Student: The target is Ribonuclease P protein component 2: MAEPKILPPSMRPPKRYIVYEVISDTPVIYGELVNAIWTTTMEFLGELGGAEANIWFVHNTYDAKRQAGIIKCRHDSVEKVRAMLALISVVSESKCMVHILGVTGTIKSAKSKYFSSQEKSE

The starting minibinder is: SKEEEKEIKKIKKEIKQLIKEIAELYKDSKGMKKLLKILAGLGLRTLKQVRLLKRVLERFKNNPKFGERNAKKMEIPGPGENQ

Computed backbone of the complex, before any changes:
């Protein structure tokens, strides 16, 4: 180990949070949306590619009225995940598309910028 | 099977043609250019994959609002912690 001021950057988090909303003709069911995104990802990226992208759905922030939620993934897979979301065109028999509102480096930033109503105190 | 491989090859040709047509329709869109590059680089090995991609690309071509909104999704930066 070198001197303390010369540390490797190995502590930097490799995760990103994609904030999305679903624009659709009629309301879509969240479970079906998650399944559509997941099966599309597995179909095109495969088991190894999907594991490498390390996609997680942040279920507890999903706003069913807005149809808005958060997907967590590795920082180097954001463009692939954006492309997989572009393949989502029908959910719950409703024509739809996934609109990305932003990408953040922390879950707190995603919540504060896009889900302010969920941050109110108990 | 050899019949399935023939069909996959046929649909891959159709996908390449669709990508060219969409690229021309959206020639001024950096977002669509980026999206098409990613889609063109996907590993297309099964009939299900090529049929799904073809169906989505046909929607891009035939529904201008669908294509424009998906192109814009590729142009939204994450200005918070990354640019």
């Amino acid at each position: 180990m070198a001197e303390p001021k010369i540390l490797p950057p190995s502590m930097r988090p490799p995760k990103r949070y994609i904030v999305y909303e679903v624009i659709s003709d009629t309301p879509v069911i969240y479970g079906e949306l998650v399944n559509a995104i997941w099966t599309t990802t597995m179909e095109f990226l495969g088991e190894l590619g999907g594991a490498e992208a390390n996609i997680w759905f942040v279920h507890n922030t999903y706003d069913a009225k807005r149809q808005a939620g958060i997907i967590k993934c590795r920082h180097d897979s954001v463009e692939k995940v954006r492309a997989m979301l572009a393949l989502i065109s029908v959910v719950s028999e409703s024509k739809c598309m996934v609109h990305i509102l932003g990408v953040t480096g922390t879950i707190k930033s995603a919540k504060s910028k896009y889900f302010s109503s969920q941050e109110k105190s108990e | 099977s050899k019949e399935e491989e023939k069909e996959i090859k046929k649909i891959k040709k159709e996908i390449k043609q669709l990508i060219k047509e969409i690229a021309e329709l959206y020639k001024d869109s950096k977002g669509m250019k980026k999206l098409l590059k990613i889609l063109a680089g996907l590993g297309l090995r099964t009939l299900k994959q090529v049929r799904l991609l073809k169906r989505v690309l046909e929607r891009f071509k035939n529904n201008p609002k669908f294509g424009e909104r998906n192109a814009k999704k590729m142009e939204i930066p994450g200005p918070g912690e990354n640019q």

Tutor: Every structure and outcome here comes from a computational prediction, and none from an experiment.

Student: In the first round, would Leu39Asp/Ile76Thr bind better or worse than the starting design?

Tutor: Far worse, by prediction, so the start remains our working design. The binder's Leu39 rests against target Leu87, and its Ile76 against target Ile100. The variant cannot be placed reliably on the target. Making both hydrophobic contacts polar is a likely cause, though their effects can't be separated.

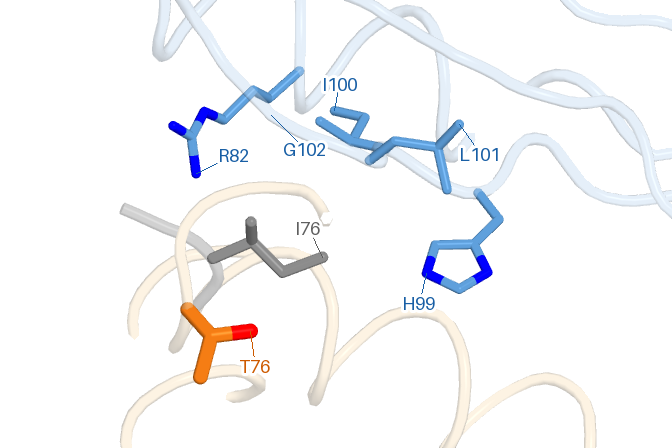
Ile76Thr is shown near target Arg82, His99 and Ile100, with the old side chain gray, the new one orange and target residues blue. Each close-up shows one of several predicted models, with close polar atoms joined by dashes; only those that persist from model to model count as bonds in the text.

Student: Is Lys73Val predicted to be the better binder?

Tutor: Yes, by a large margin, and it becomes the working design. Lys73, in the binder's fourth helix, hydrogen-bonds to target Arg82 and Val98 and touches Ile100. Valine holds no lasting contact, but the binder shifts, bringing its Arg69 against target His99. Perhaps the long, charged lysine fits poorly here despite its bonds.

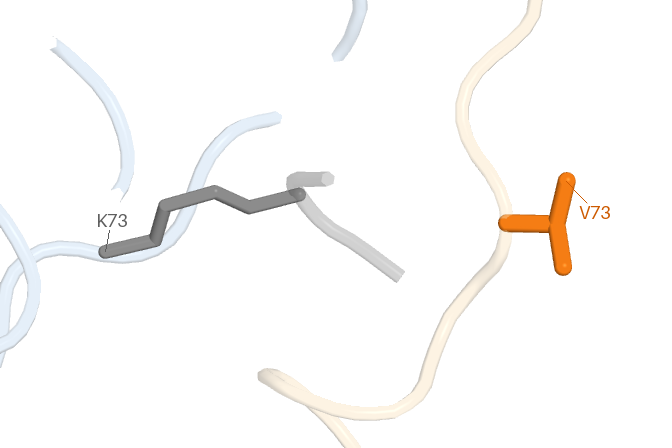
Lys73Val is shown with no target residue near enough to draw.

Student: With Leu39Tyr/Met74Trp, would the complex be more or less stable?

Tutor: About equally stable in the prediction, so neither is kept. Tyr39 retains leucine's contact with target Leu87 and adds a hydrogen bond to the Ala83 backbone. Trp74 covers target Arg82, Ile100 and Val103, as methionine does, plus Gly102. Both sites seem to have room for aromatic rings, without a net benefit.

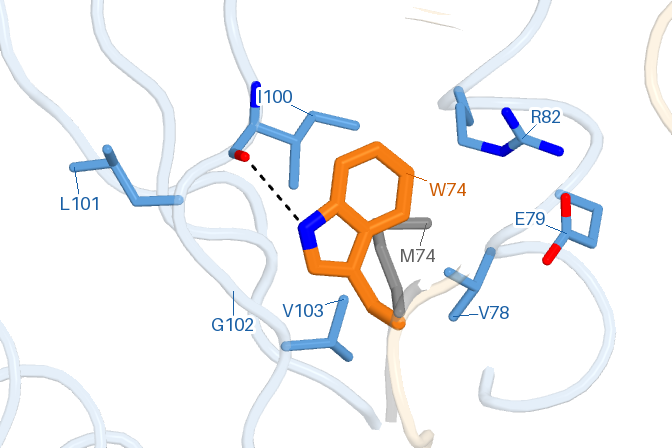
Met74Trp is shown among target Arg82, Ile100, Gly102 and Val103.

Student: How does Leu39Asn/Leu52Met compare with the working design in affinity?

Tutor: Its predicted affinity falls far short, and no dependable binding arrangement emerges. Both binder leucines touch target Leu87, and Leu52 also meets target Phe44. Methionine stays hydrophobic, so I suspect the small polar group at 39, but that change isn't tested alone.

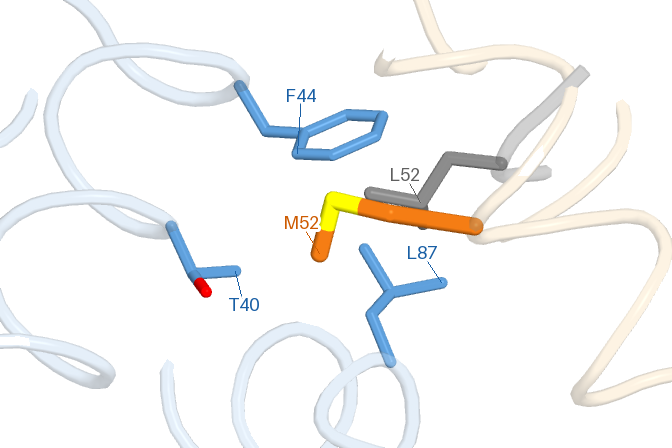
Leu52Met is shown beside target Thr40, Phe44 and Leu87.

Student: Is Val56Ile/Gly78Tyr worth synthesizing for tighter binding?

Tutor: Probably not, as predicted binding is unchanged. Either residue at binder position 56 meets target Leu87. In the binder's tail, Tyr78 trades glycine's backbone bond to target Arg16 for contacts with target Val78, Arg82 and Val103 and a hydrogen bond to Glu79. The binder shifts and loses backbone bonds to target Arg82, so gains and losses may cancel.

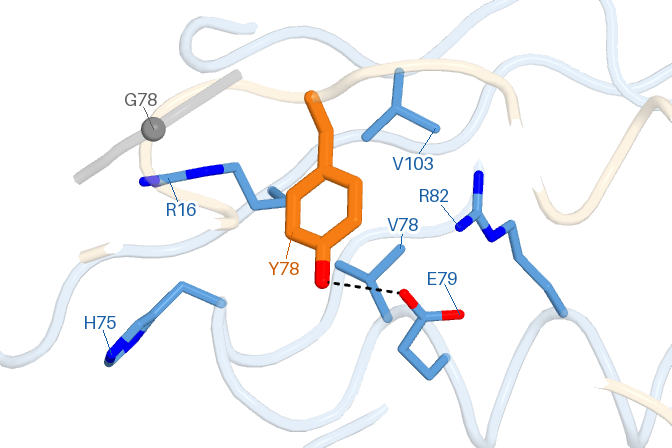
Gly78Tyr is shown with target Arg16, Val78, Glu79, Arg82 and Val103.

Student: Would Phe66Leu/Met74Gln bind better or worse?

Tutor: Much worse, the prediction says. Leu66 still reaches target Met97, as phenylalanine does. But where Met74 lies against target Arg82, Ile100 and Val103, glutamine only grazes Val103. A polar amide probably suits that largely hydrophobic patch poorly, although losing the binder's ring at 66 may also count.

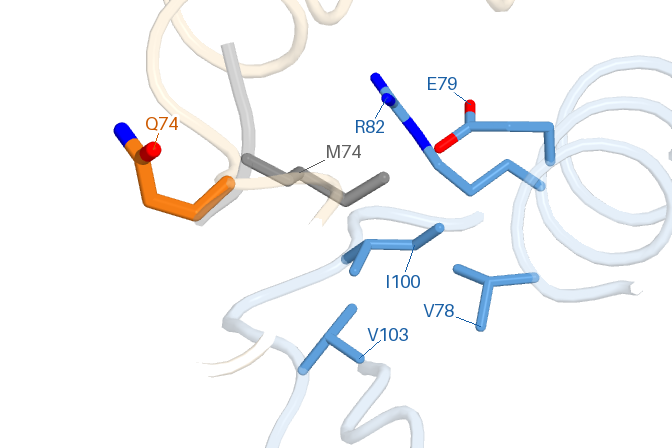
Met74Gln is shown near target Arg82, Ile100 and Val103.

Student: Is Leu42Tyr/Ile76Lys predicted to improve on the working design?

Tutor: No, it is predicted to be far worse. Tyr42, in a binder loop, keeps target Phe44 and adds Leu45 and Leu87. However, Ile76 sits against target Val78 and Glu79 in the working design, while lysine finds no steady partner, and the binder moves. The lost hydrophobic anchor or the tyrosine's bulk could be responsible.

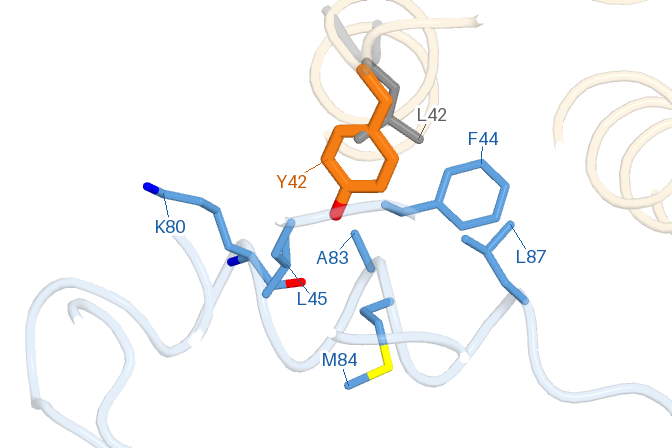
Leu42Tyr is shown among target Phe44, Leu45, Met84 and Leu87.

Student: Would Leu52Ala/Pro77Glu make the complex more or less stable?

Tutor: Less stable, as modelled. Alanine is too short to bridge target Phe44 and Leu87 as leucine does, and only brushes Phe44. Pro77 lies along target Arg16, Val103, Thr104 and Gly105; glutamate keeps Thr104 and bonds backbone to backbone with Gly105, but loses the other two. Both changes thin the packing, so either could hurt.

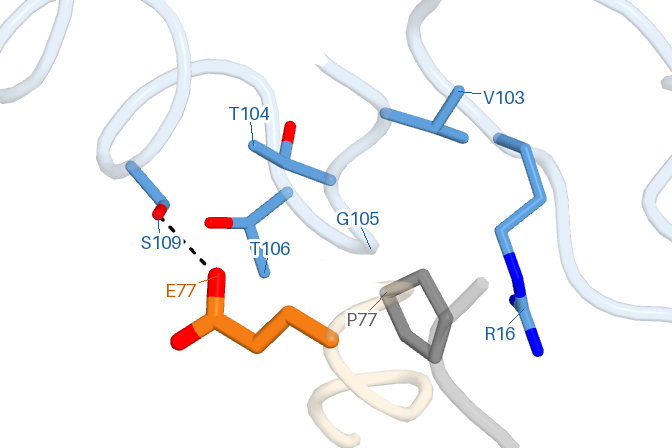
Pro77Glu is shown beside target Arg16, Val103, Thr104 and Gly105.

Student: How does the affinity of Leu52His/Arg69Val compare?

Tutor: It is predicted to outperform the working design, and both changes are carried forward. His52, in the binder's third helix, stays against target Phe44 and adds hydrogen bonds to Glu43 and the Leu87 backbone. A ring that both packs and bonds may suit this partly polar site. Val69 keeps arginine's contacts with target Met97 and His99, losing Ile23, and binder Lys34 gains a salt bridge to target Glu79. The credit belongs to the pair.

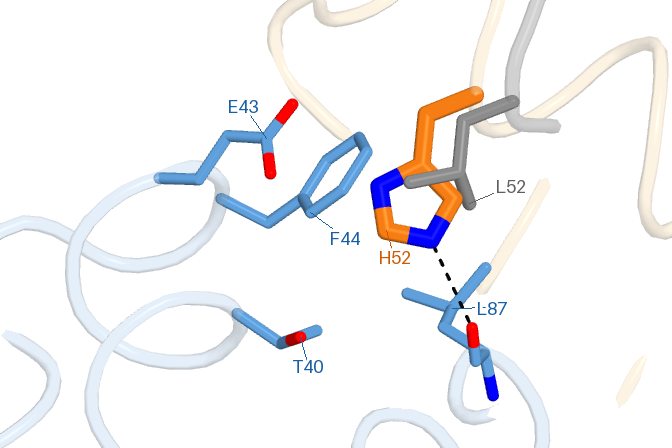
Leu52His is shown with target Thr40, Glu43, Phe44 and Leu87.

Student: Is Leu39Ile/His52Ile worth making if I want tighter binding?

Tutor: No, it is expected to bind far more weakly. Ile52 touches target Phe44 and Leu87 but cannot form histidine's hydrogen bonds. Ile39 loses target Leu87 and scarcely reaches Ala83, and the salt bridge to target Glu79 disappears. Isoleucine branches nearer the backbone than leucine, so shape may matter at 39 as well as hydrophobicity.

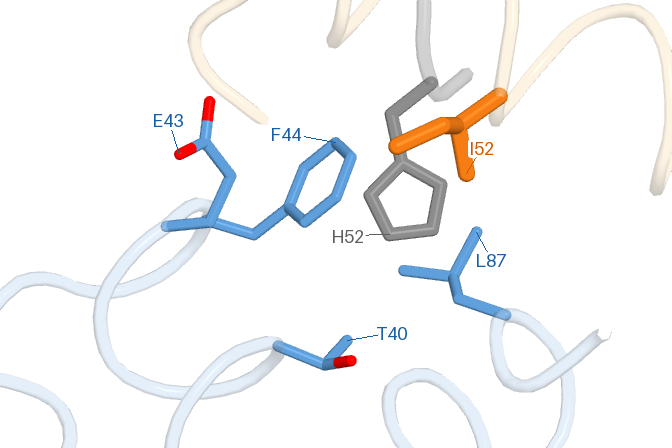
His52Ile is shown near target Thr40, Glu43, Phe44 and Leu87.

Student: Would Val73Asn/Pro79Asp bind better or worse?

Tutor: Better, by prediction, and this becomes the working design. Where valine has no stable partner, Asn73 hydrogen-bonds to the backbone of target Val98 and Ile100, lies against His99 and Ile100, and bonds through its own backbone to target Arg82. A short amide seems well matched to this strand's available backbone groups. Asp79 makes a backbone bond to target Arg16, which proline only skims, and the binder shifts position.

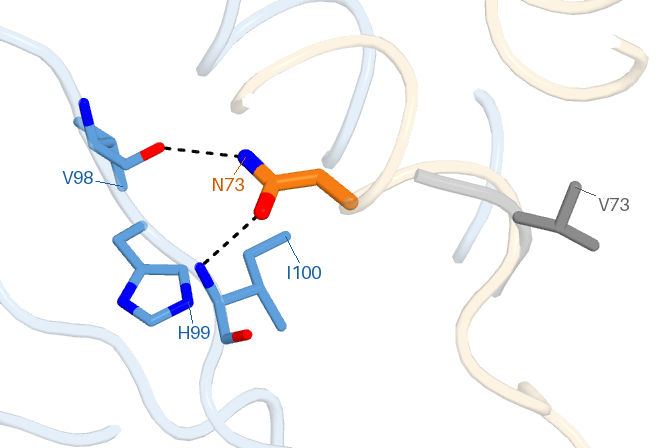
Val73Asn is shown beside target Val98, His99 and Ile100.

Student: Is Phe60Met/Lys65Glu predicted to be the better binder?

Tutor: No, it is predicted to be comparable, so the working design stands. Binder residue 60 hardly reaches target Ala86 in either form. Residue 65 leans on target Met97 with either charge, which suggests that the side chain's carbon stretch makes the contact.

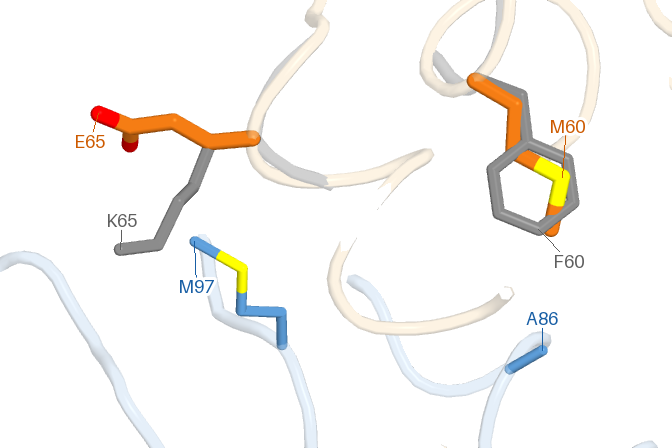
Phe60Met/Lys65Glu is shown with target Ala86 and Met97.

Student: With Lys65Glu/Asp79Pro, would the complex be more or less stable?

Tutor: Its computed stability is about equal. Glu65 again keeps target Met97, while Pro79 exchanges aspartate's backbone bond for packing along target Arg16, Val103, Thr104 and Gly105. Since restoring proline costs nothing evident, Asn73 probably supplies most of the gain from Val73Asn/Pro79Asp. The working design keeps Lys65 and Asp79.

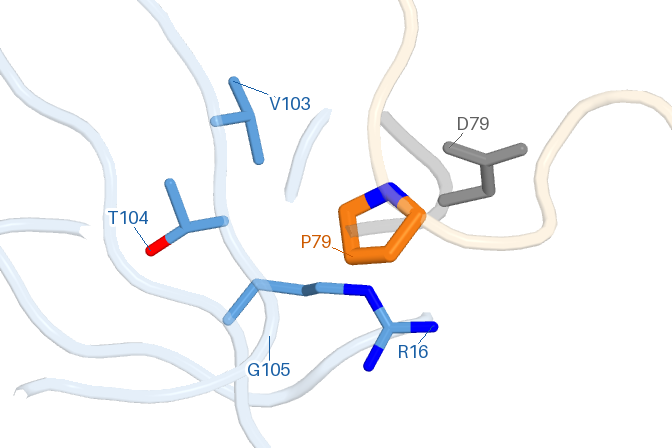
Asp79Pro is shown near target Arg16, Val103, Thr104 and Gly105.

Student: How does Asn73Ile alone compare in affinity?

Tutor: It falls short in the prediction. Isoleucine keeps the backbone bond to target Arg82 and touches Leu85, Ala86 and Ile100, but loses the hydrogen bonds to the target backbone at Val98 and Ile100. This single change shows that asparagine is preferred, most likely because hydrophobic contact doesn't replace those bonds.

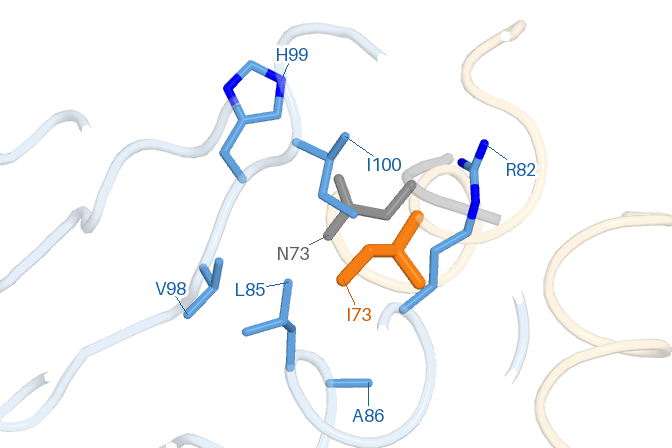
Asn73Ile is shown among target Arg82, Leu85, Ala86, Val98 and Ile100.

Student: Would Lys48Leu/Gln49Ile be worth synthesizing for a tighter hold?

Tutor: Probably not; modelled binding looks unchanged. Leu48 has only a glancing contact with target Glu43, where lysine rests. Ile49 keeps glutamine's packing against target Glu43 and Phe44 but loses its bond to the Glu43 backbone. That hydrogen bond appears dispensable, at least in this pairing.

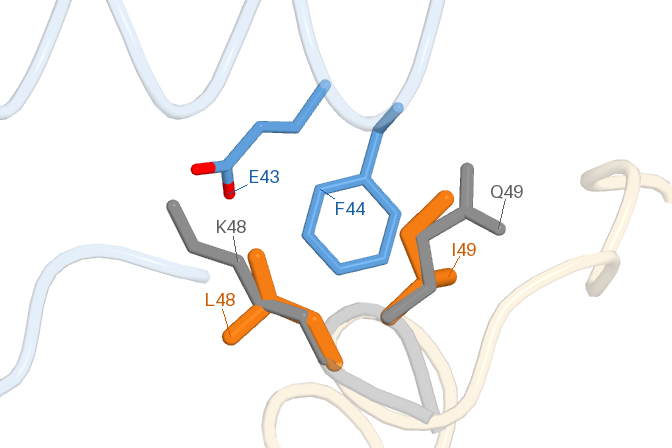
Lys48Leu/Gln49Ile is shown beside target Glu43 and Phe44.

Student: Would Phe60Met by itself bind better or worse?

Tutor: Neither; the prediction is about the same. Both side chains only just reach target Ala86, so this position in the binder's third helix seems peripheral to the interface.

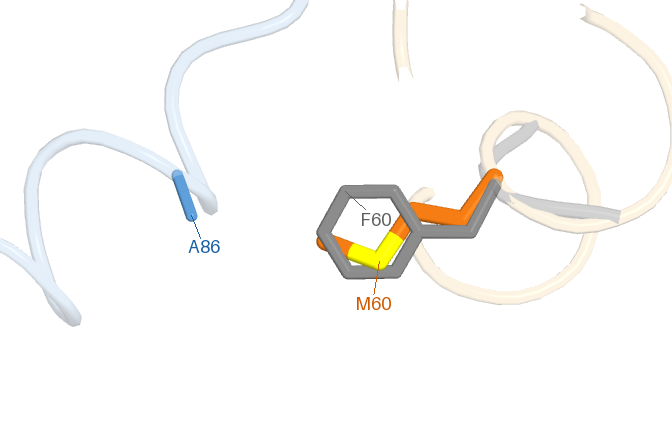
Phe60Met is shown near target Ala86.

Student: Is His52Lys/Val69Ile predicted to bind better?

Tutor: No, it is predicted to bind comparably. Lys52 gives up histidine's hydrogen bonds to target Glu43 and Leu87, but forms one to Thr40 and lies along Phe44 and Leu87. It may be another way to combine packing with a polar group. Ile69 covers target Met97 and His99 just as valine does.

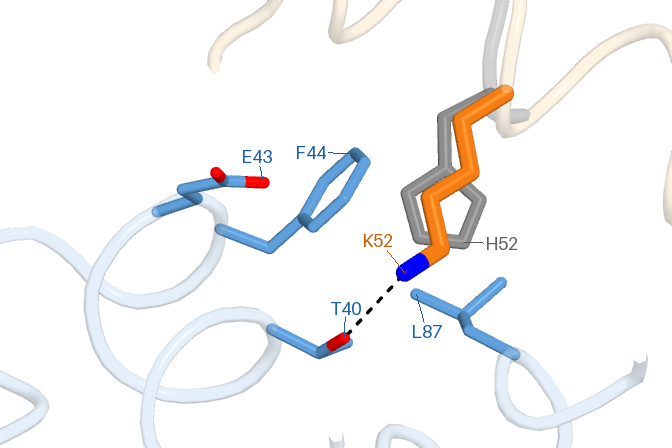
His52Lys is shown with target Thr40, Glu43, Phe44 and Leu87.

Student: Would Leu35Val/Lys48Arg make the complex more or less stable?

Tutor: About equally stable, as modelled, so neither is adopted. In the binder's second helix, the shorter Val35 keeps target Ala83 but loses Ala86, apparently at little cost. Arg48 rests on target Glu43 much as lysine does.

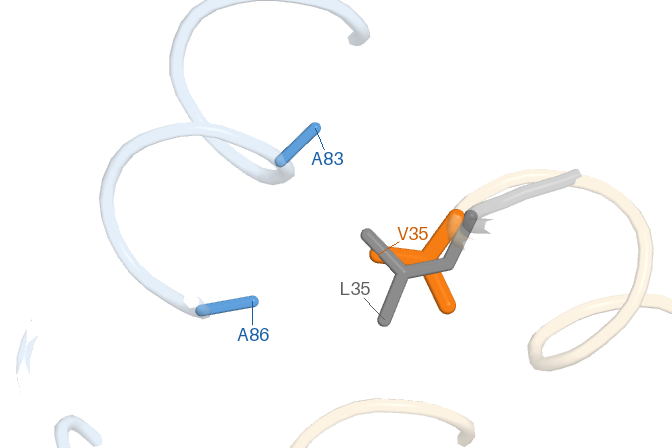
Leu35Val is shown beside target Ala83 and Ala86.

Student: Which design ranks best overall?

Tutor: The one carrying Leu52His/Arg69Val/Lys73Asn/Pro79Asp, which is predicted to bind far better than the start. Its sequence is: SKEEEKEIKKIKKEIKQLIKEIAELYKDSKGMKKLLKILAGLGLRTLKQVRHLKRVLERFKNNPKFGEVNAKNMEIPGDGENQ

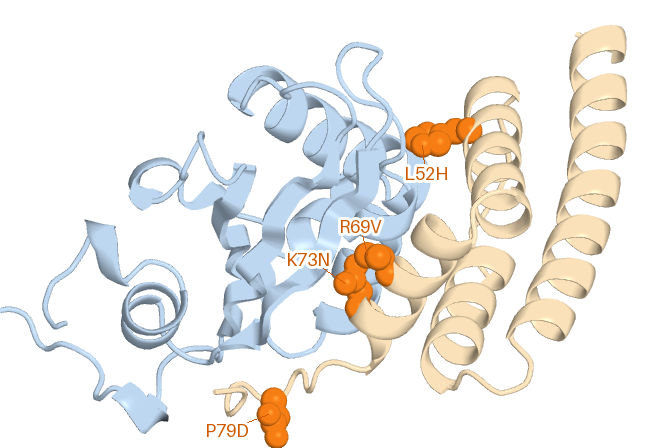
The whole final complex is shown with the target pale blue, the binder pale orange and side chains that differ from the start as orange spheres.

Student: What does this target want from a binder?

Tutor: The predictions favor hydrophobic cover for its helices: binder Leu35 and Ile38 on target Ala83, binder Leu39 and Val56 on target Leu87, and binder Leu42 on target Phe44. Beside these, binder position 52 does best in designs where it both packs and hydrogen-bonds, with histidine or lysine.

Along the target strand from Met97 to Val103, they favor asparagine at binder position 73 to bond with the backbone, flanked by hydrophobic residues at 66, 69, 74 and 76. Binder positions 35, 48, 49, 60, 65 and 79 appear to tolerate the alternatives tried.

They disfavor lysine or isoleucine at 73. With less certainty, because these changes come in pairs, they also argue against aspartate, asparagine or isoleucine at 39, alanine or isoleucine at 52, and polar side chains at 74 or 76.